Shaping a nanobody against a bacterial cyclophilin-like domain

The target is a bacterial protein containing a cyclophilin TM1367-like domain, and the binder is a nanobody. Every structure and binding verdict here comes from computation, with no experiment behind it.

Target sequence: MRITITWPSGEAAAELRDTPSSRAVWDALPIESRAQTWGDEVYFDIGVDLELEPDAADVVDAGAVCYWPPGSALAIPFGPTPVSHGDECRLASAANVLGALDGDATALATLSSGDVIRVARAG

Starting nanobody: QVQLVESGGGLVQAGGSLRLSCAASGSTSDIYPYGWYRQAPGKERELVAAIFLKFNYTYYADSVKGRFTISRDNAKNTVYLQMNSLKPEDTAVYYCAAGPFGSRSEYWGQGTQVTVSS

Predicted starting complex, target first:
């Protein structure tokens, strides 16, 4: 399942794994939301309520596309957050890892808090 | 613009309690997460607690979990940090912060000193 993510100053593509959370998010696309930042992480509410999966994690690779249940949100770190130790990408709590961005996740650094963000099926 | 004013710091014996207050003014209500950082001498500033009002979610650092509680009084536009079972290692300047944490857009108070004596 391939998706596109767009914001005023950039865009990225991602591949989603075949998981219950990924399918639920895929079925809800397209989504438009307002993004916020938390250190080197972008997150935004998607209005989809899902439970944690058995392989949920709070430390992930840069560019991981995650679903964070407390906010019904997608969360995509691209570097350290306020709770990271060193250079790790650490979320506020465990999240379902849905997939990963193509290429260099630091493209997200161009996003400003409050930007409109869109997620759509790539085809 | 957001302006933050901390109060409630002071000297307290180990095992005691203290409540910090952070009065917010300006265009603040429910747009930003609020939090408390602390910085001890010679150490880096660390996030100890945050409240994400939009999601009704609270974060606590492991070192304070179970002892500290962050809360907000919407009517007074004030964020609190209730600190119980205080330890000497909790000695630090405590800063209230609001906004996109870890960004240049973050708002900060001037800090309030908390000193825990043994």
């Amino acid at each position: 399942m391939r998706i596109t993510i767009t914001w005023p100053s950039g865009e990225a593509a991602a591949e989603l794994r075949d998981t219950p959370s990924s399918r639920a998010v895929w079925d809800a696309l397209p989504i438009e939301s307002r993004a916020q930042t938390w250190g080197d992480e972008v997150y935004f509410d998607i209005g989809v309520d899902l439970e944690l999966e058995p392989d949920a994690a709070d430390v992930v690779d840069a560019g991981a596309v995650c679903y964070w249940p407390p906010g019904s949100a997608l969360a995509i770190p691209f570097g350290p957050t306020p709770v990271s130790h060193g250079d790790e990408c650490r979320l506020a709590s465990a999240a379902n890892v849905l997939g990963a961005l193509d290429g260099d996740a630091t493209a997200l650094a161009t996003l400003s808090s409050g930007d409109v963000i869109r997620v759509a099926r790539a085809g | 613009q957001v302006q933050l004013v901390e109060s409630g710091g002071g000297l307290v014996q180990a095992g005691g309690s203290l409540r910090l207050s952070c009065a917010a003014s300006g265009s603040t209500s429910d747009i930003y997460p609020y939090g408390w950082y602390r910085q001890a001498p010679g150490k880096e500033r660390e996030l100890v607690a945050a409240i994400f009002l939009k999601f009704n979610y609270t974060y606590y650092a492991d070192s304070v979990k179970g002892r500290f509680t962050i809360s907000r009084d919407n009517a007074k536009n004030t964020v609190y940090l209730q600190m119980n079972s205080l330890k000497p290692e909790d000695t630090a300047v405590y800063y209230c912060a609001a906004g996109p944490f870890g960004s240049r857009s973050e708002y900060w108070g001037q800090g309030t000193q908390v000193t825990v004596s043994s």

Residues are numbered consecutively along each chain, without an antibody numbering scheme. The site on the target combines strand residues, including Q36, T37 and the aromatic W38, Y43 and W68, with helical P70 and G71 and loop residues P82, V83, A92, S93 and S113.

At the outset, the binder's CDR2 loop lays F52 against target W38, F55 against Y43, W68 and G71, Y57 against W68 and P70, and Y59 against V83. In CDR3, P100 rests on target S113, and F101 on W38 and P82. Each step makes one or more replacements in the baseline, the best design so far, and is judged against it.

What Y57H does in CDR2 is reduce predicted binding. Histidine keeps the tyrosine's packing on target W68 and P70 but loses its hydrogen bond to the A92 backbone, perhaps because the smaller ring cannot reach. A few contacts appear elsewhere without making up the difference, and Y57 stays.

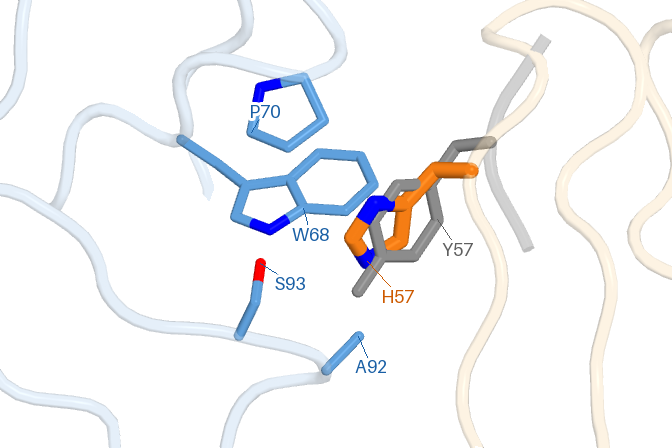
Y57H beside target W68, P70, A92 and S93, with the old side chain gray, the new one orange and target residues blue. Dashes in these pictures mark polar contacts in a single prediction; the description keeps to bonds found in a majority of the models.

P100L in CDR3 is expected to lower affinity for the target. Proline lies against target S113, whereas leucine settles on W38 and P82, and the binder's neighboring F101 loses its hold on W38. The two hydrophobic side chains may be competing for one surface. The baseline keeps P100.

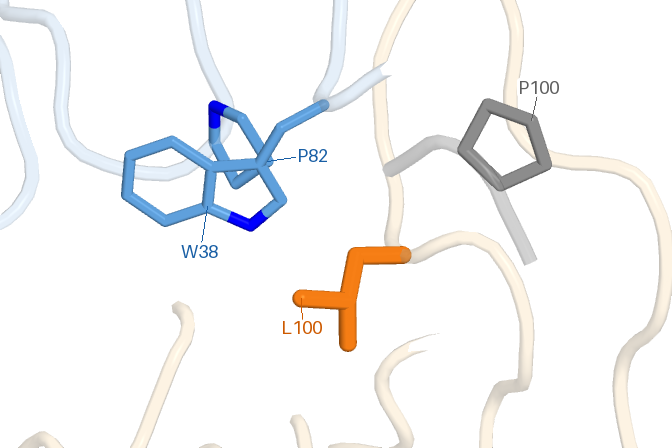
P100L near target W38 and P82, with the old binder laid onto the new pose.

For R104K, also in CDR3, the computed verdict is beneficial. Neither arginine nor lysine makes a lasting contact with the target, and both are positively charged, so the contacts do not explain the gain. K104 enters the baseline.

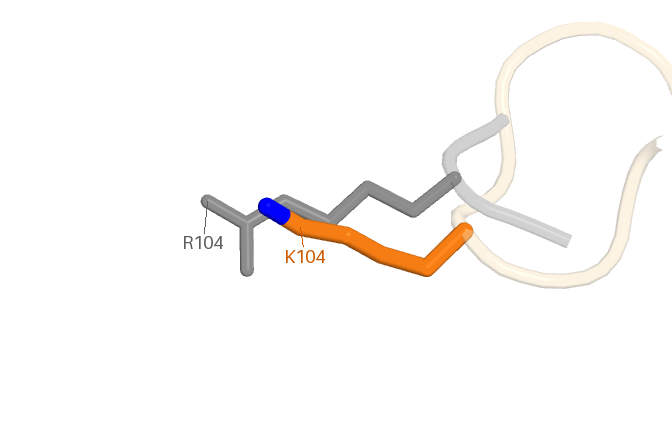
R104K, with no target residue near enough to be drawn.

The F55Y and Y57M double mutant in CDR2 should bind much less avidly than the baseline. Y55 retains the phenylalanine's contacts and adds target P70. M57 packs on W68, P70 and A92 but cannot replace the tyrosine's hydrogen bond, which in this baseline goes to S93. That loss, or the cost of burying a new hydroxyl at 55, could be responsible. Both replacements are dropped.

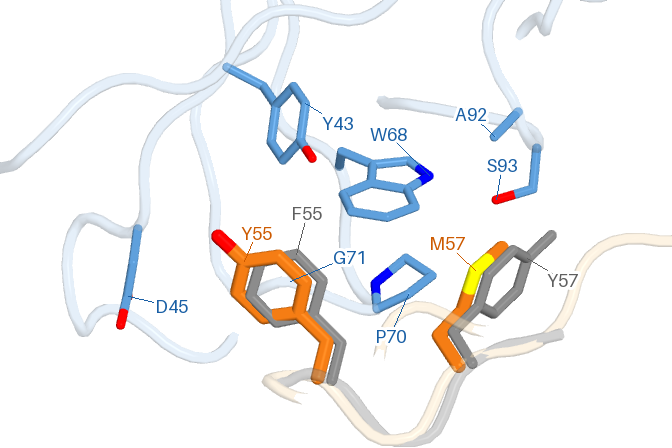
F55Y and Y57M among target Y43, D45, W68, P70, G71, A92 and S93.

If E106P is introduced in CDR3, the prediction is impaired binding. Neither residue holds a steady contact with the target, but the binder's framework L47 loses its packing on target W38. Proline restricts the backbone and may disturb the loop indirectly. E106 remains.

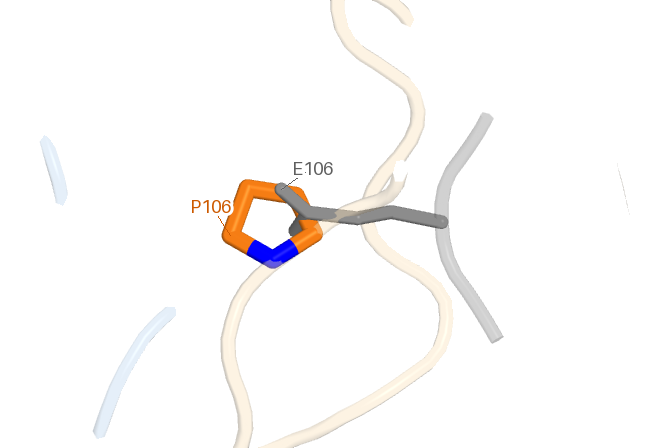
E106P, with no target residue within drawing distance.

With P33V in CDR1, F55A in CDR2 and F101L in CDR3 together, predicted affinity rises sharply. Proline 33 grazes target Y43, and valine grazes W38 as well. A55 gives up Y43 and G71, touching W68 and P70. L101 releases P82 but keeps W38 and a backbone hydrogen bond to G39.

Meanwhile the binder's F52 gains target W68 and A92, and its Y32 gains Q36. Trimming two bulky rings may let the remaining aromatics seat better, though no single replacement can be credited. All three are carried forward.

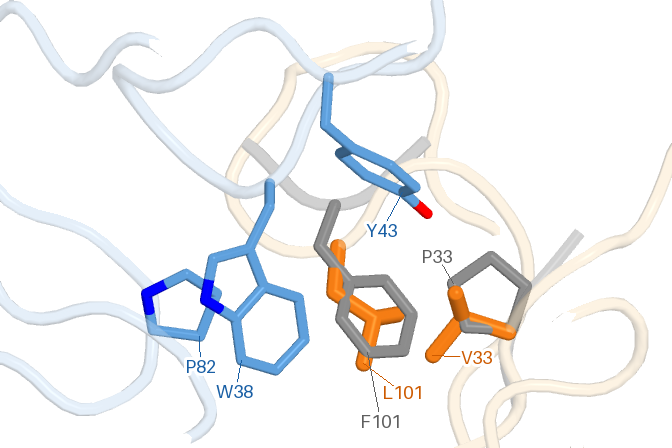
F101L and P33V near target W38, Y43 and P82.

What T28V in CDR1 and S103V in CDR3 do together is weaken modelled binding. Position 28 has no steady partner either way. S103 only brushes target T37, while V103 packs on G39. Elsewhere, binder A55 leaves P70, and Y57 loses both its packing on S93 and its current hydrogen bond to the A92 backbone. The new contact may come at the expense of the CDR2 fit, and the pair is discarded.

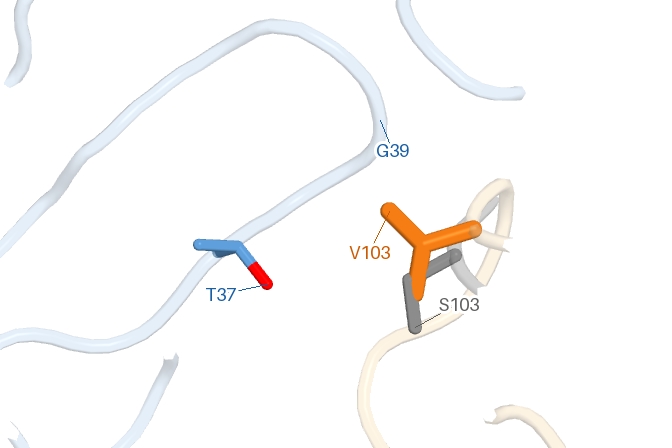
S103V beside target T37 and G39.

Y32S and V33I in CDR1, combined with F52Y in CDR2, are expected to lower affinity greatly. Serine trades the tyrosine's packing on target Q36 for a hydrogen bond, and I33 presses on W38, which valine only grazes. Y52 keeps W68 but loses W38 and A92. Reduced aromatic packing at 32 and 52 is a plausible cause, although the effects are not separated. The baseline stands.

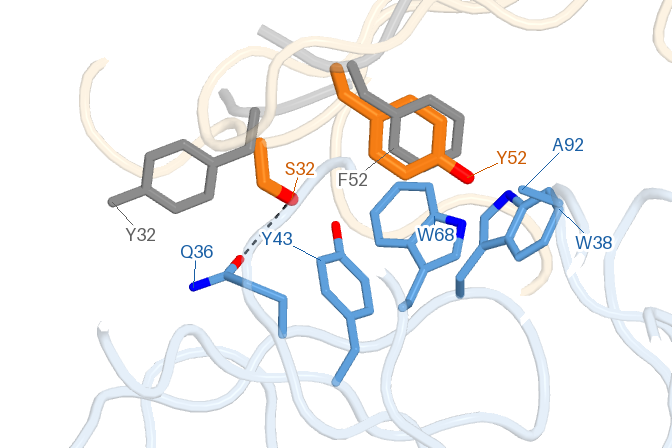
F52Y and Y32S among target Q36, W38, Y43, W68 and A92.

For F52G in CDR2 with P100E in CDR3, the computed verdict is strongly detrimental. The complex can no longer be modelled reliably, so new contacts are unknown. Glycine removes the ring that spans target W38, W68 and A92, while glutamate puts a charge where proline meets S113. Either could be costly, and neither is kept.

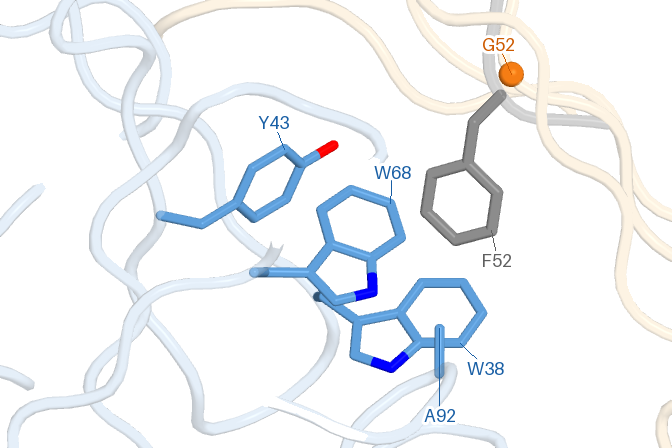
F52G near target W38, Y43, W68 and A92, with the variant laid onto the earlier design's pose.

The G99D and P100S double mutant in CDR3 should bind more avidly than the baseline. G99 has no steady contact, whereas aspartate lightly touches target T37 and W38. Serine replaces the proline's packing on S113 with a backbone hydrogen bond to it.

The pose also shifts. Binder Y32 now packs on target T37 and hydrogen-bonds to it, including to its backbone, while A55 leaves P70, L101 leaves W38, and Y57 loses its bond to A92. The new polar contacts appear to outweigh these losses, and both replacements join the baseline.

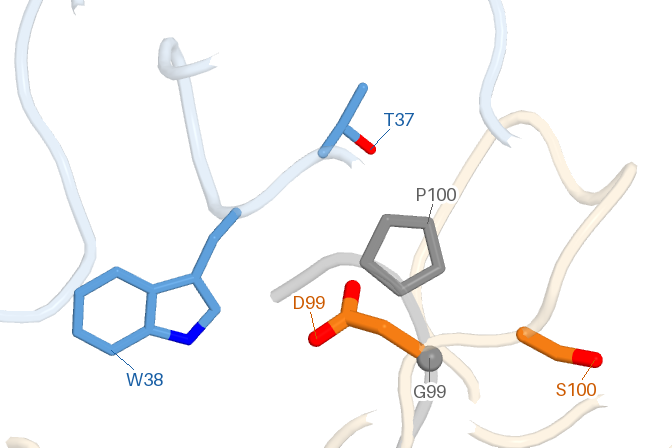
P100S and G99D near target T37 and W38, with the old binder laid onto the new pose.

If Y59F is introduced in CDR2, the prediction is essentially no change. Both rings lie on target V83, suggesting that the hydroxyl contributes little. Binder A55 regains P70 without evident benefit, and Y59 is retained.

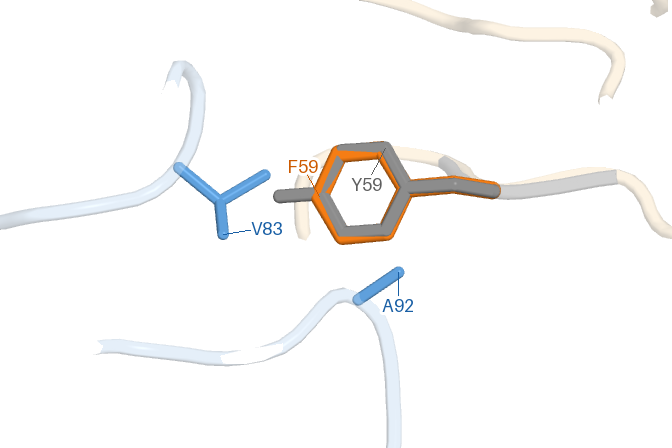
Y59F beside target V83 and A92.

With L101Q in CDR3, affinity will probably stay put. In the shifted pose leucine rests on target G114, and glutamine does the same, so this contact seems not to require a hydrophobic side chain. L101 stays.

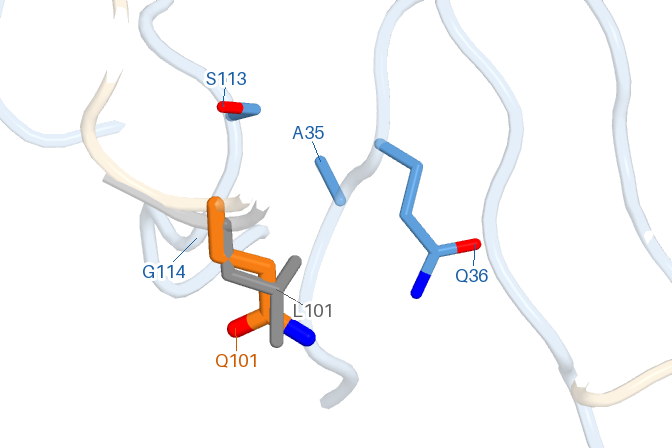
L101Q near target A35, Q36, S113 and G114.

What K54L does in CDR2 is leave predicted binding about as it was. Both residues merely skim target Q36, and the charge appears unimportant at this edge of the interface. The baseline keeps K54.

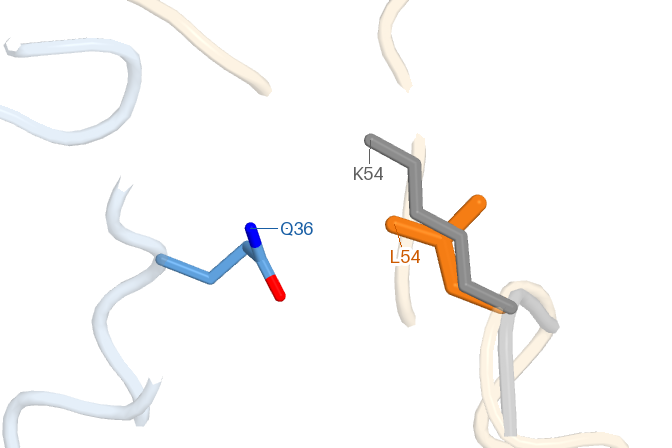
K54L beside target Q36.

V33I alone, in CDR1, is expected to leave affinity intact. Valine now packs on target W38, and the larger isoleucine reaches Y43 too, with no clear advantage. This hints that the earlier triple mutant suffered from Y32S or F52Y, though its pose was different. V33 remains.

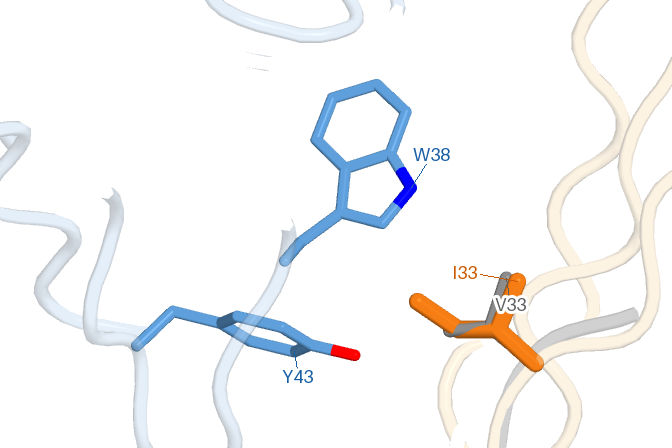
V33I against target W38 and Y43.

For L101R in CDR3, the computed verdict is inconsequential. Arginine lies on target G114 just as leucine does, and binder A55 again picks up P70. Position 101 thus seems to accept nonpolar, polar and charged side chains alike, and leucine is left in place.

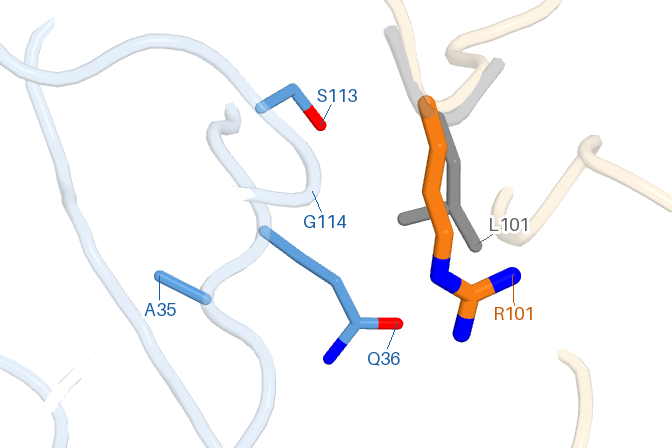
L101R near target A35, Q36, S113 and G114.

The G102V mutant in CDR3 should bind less avidly than the baseline. Glycine's backbone hydrogen-bonds to target S113, including to that residue's own backbone, whereas valine makes no steady contact. A branched side chain probably prevents the close approach or backbone shape these bonds need. G102 is kept.

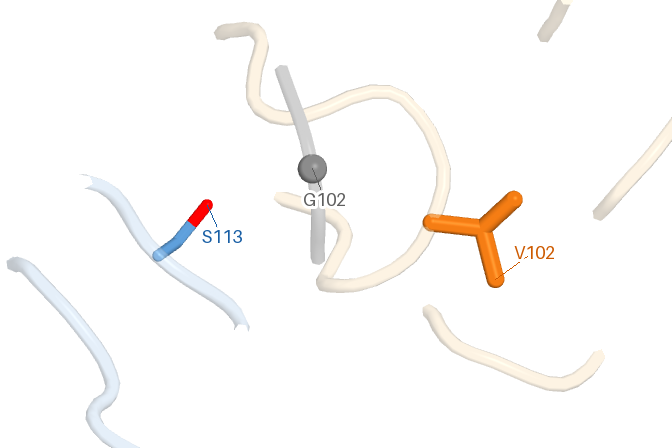
G102V beside target S113.

If V33F in CDR1 and F52P in CDR2 are introduced, the prediction is severe impairment, and no trustworthy pose emerges. In the baseline, V33 meets target W38 and F52 spans W38, Y43, W68 and A92. Proline removes that ring and constrains the backbone, while phenylalanine may crowd position 33. Their shares of the loss are unknown, and both are rejected.

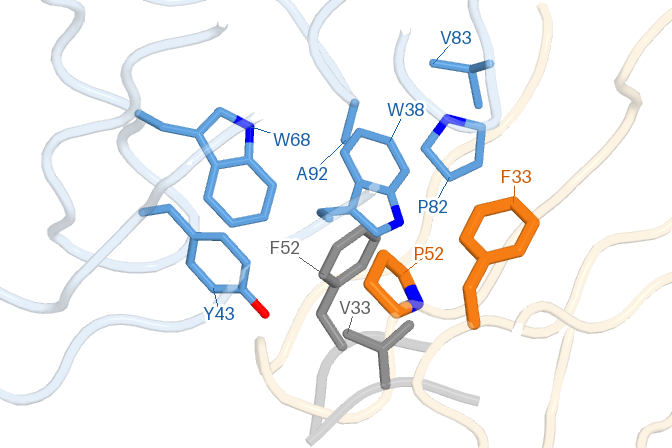
F52P and V33F with target W38, Y43, W68, P82, V83 and A92.

The best design carries P33V, F55A, G99D, P100S, F101L and R104K. It is predicted to bind far better than the starting nanobody, with a confidently modelled interface.

Final nanobody: QVQLVESGGGLVQAGGSLRLSCAASGSTSDIYVYGWYRQAPGKERELVAAIFLKANYTYYADSVKGRFTISRDNAKNTVYLQMNSLKPEDTAVYYCAADSLGSKSEYWGQGTQVTVSS

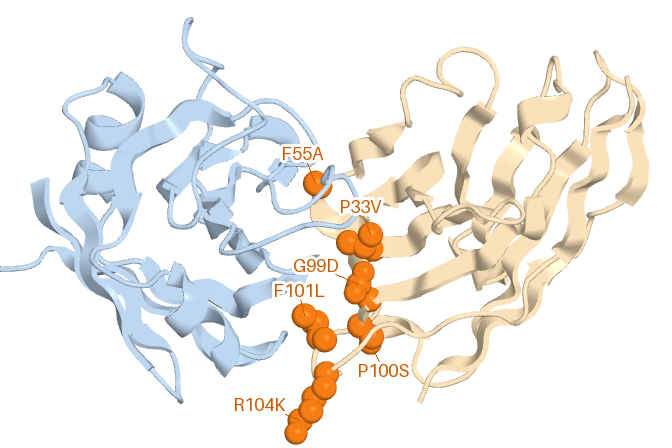
The final complex, with the target pale blue, the binder pale orange and side chains that differ from the start as orange spheres.

The predictions favor a binder that covers the target's aromatic patch with nonpolar side chains and forms hydrogen bonds along its edge. Binder F52 lies at the center, on W38, Y43, W68 and A92. Every variant replacing it fares far worse, though each also carries other replacements. Around it, the favored residues are valine or isoleucine at 33, a small alanine at 55, tyrosine at 57 on target W68 and P70, and an aromatic ring at 59 on V83. Framework Y37 and L47 cover target P82, with L47 also on W38.

At the polar edge, the models favor binder Y32 bonding to target T37, and the D99 and S100 pair in a loop where S100, G102 and S103 bond through backbone groups to target S113. Lysine is preferred to arginine at 104 for no visible reason, while 54 and 101 tolerate the alternatives tried. The predictions argue against losing the ring at 52, replacing Y57, or placing leucine at 100, valine at 102 or proline at 106.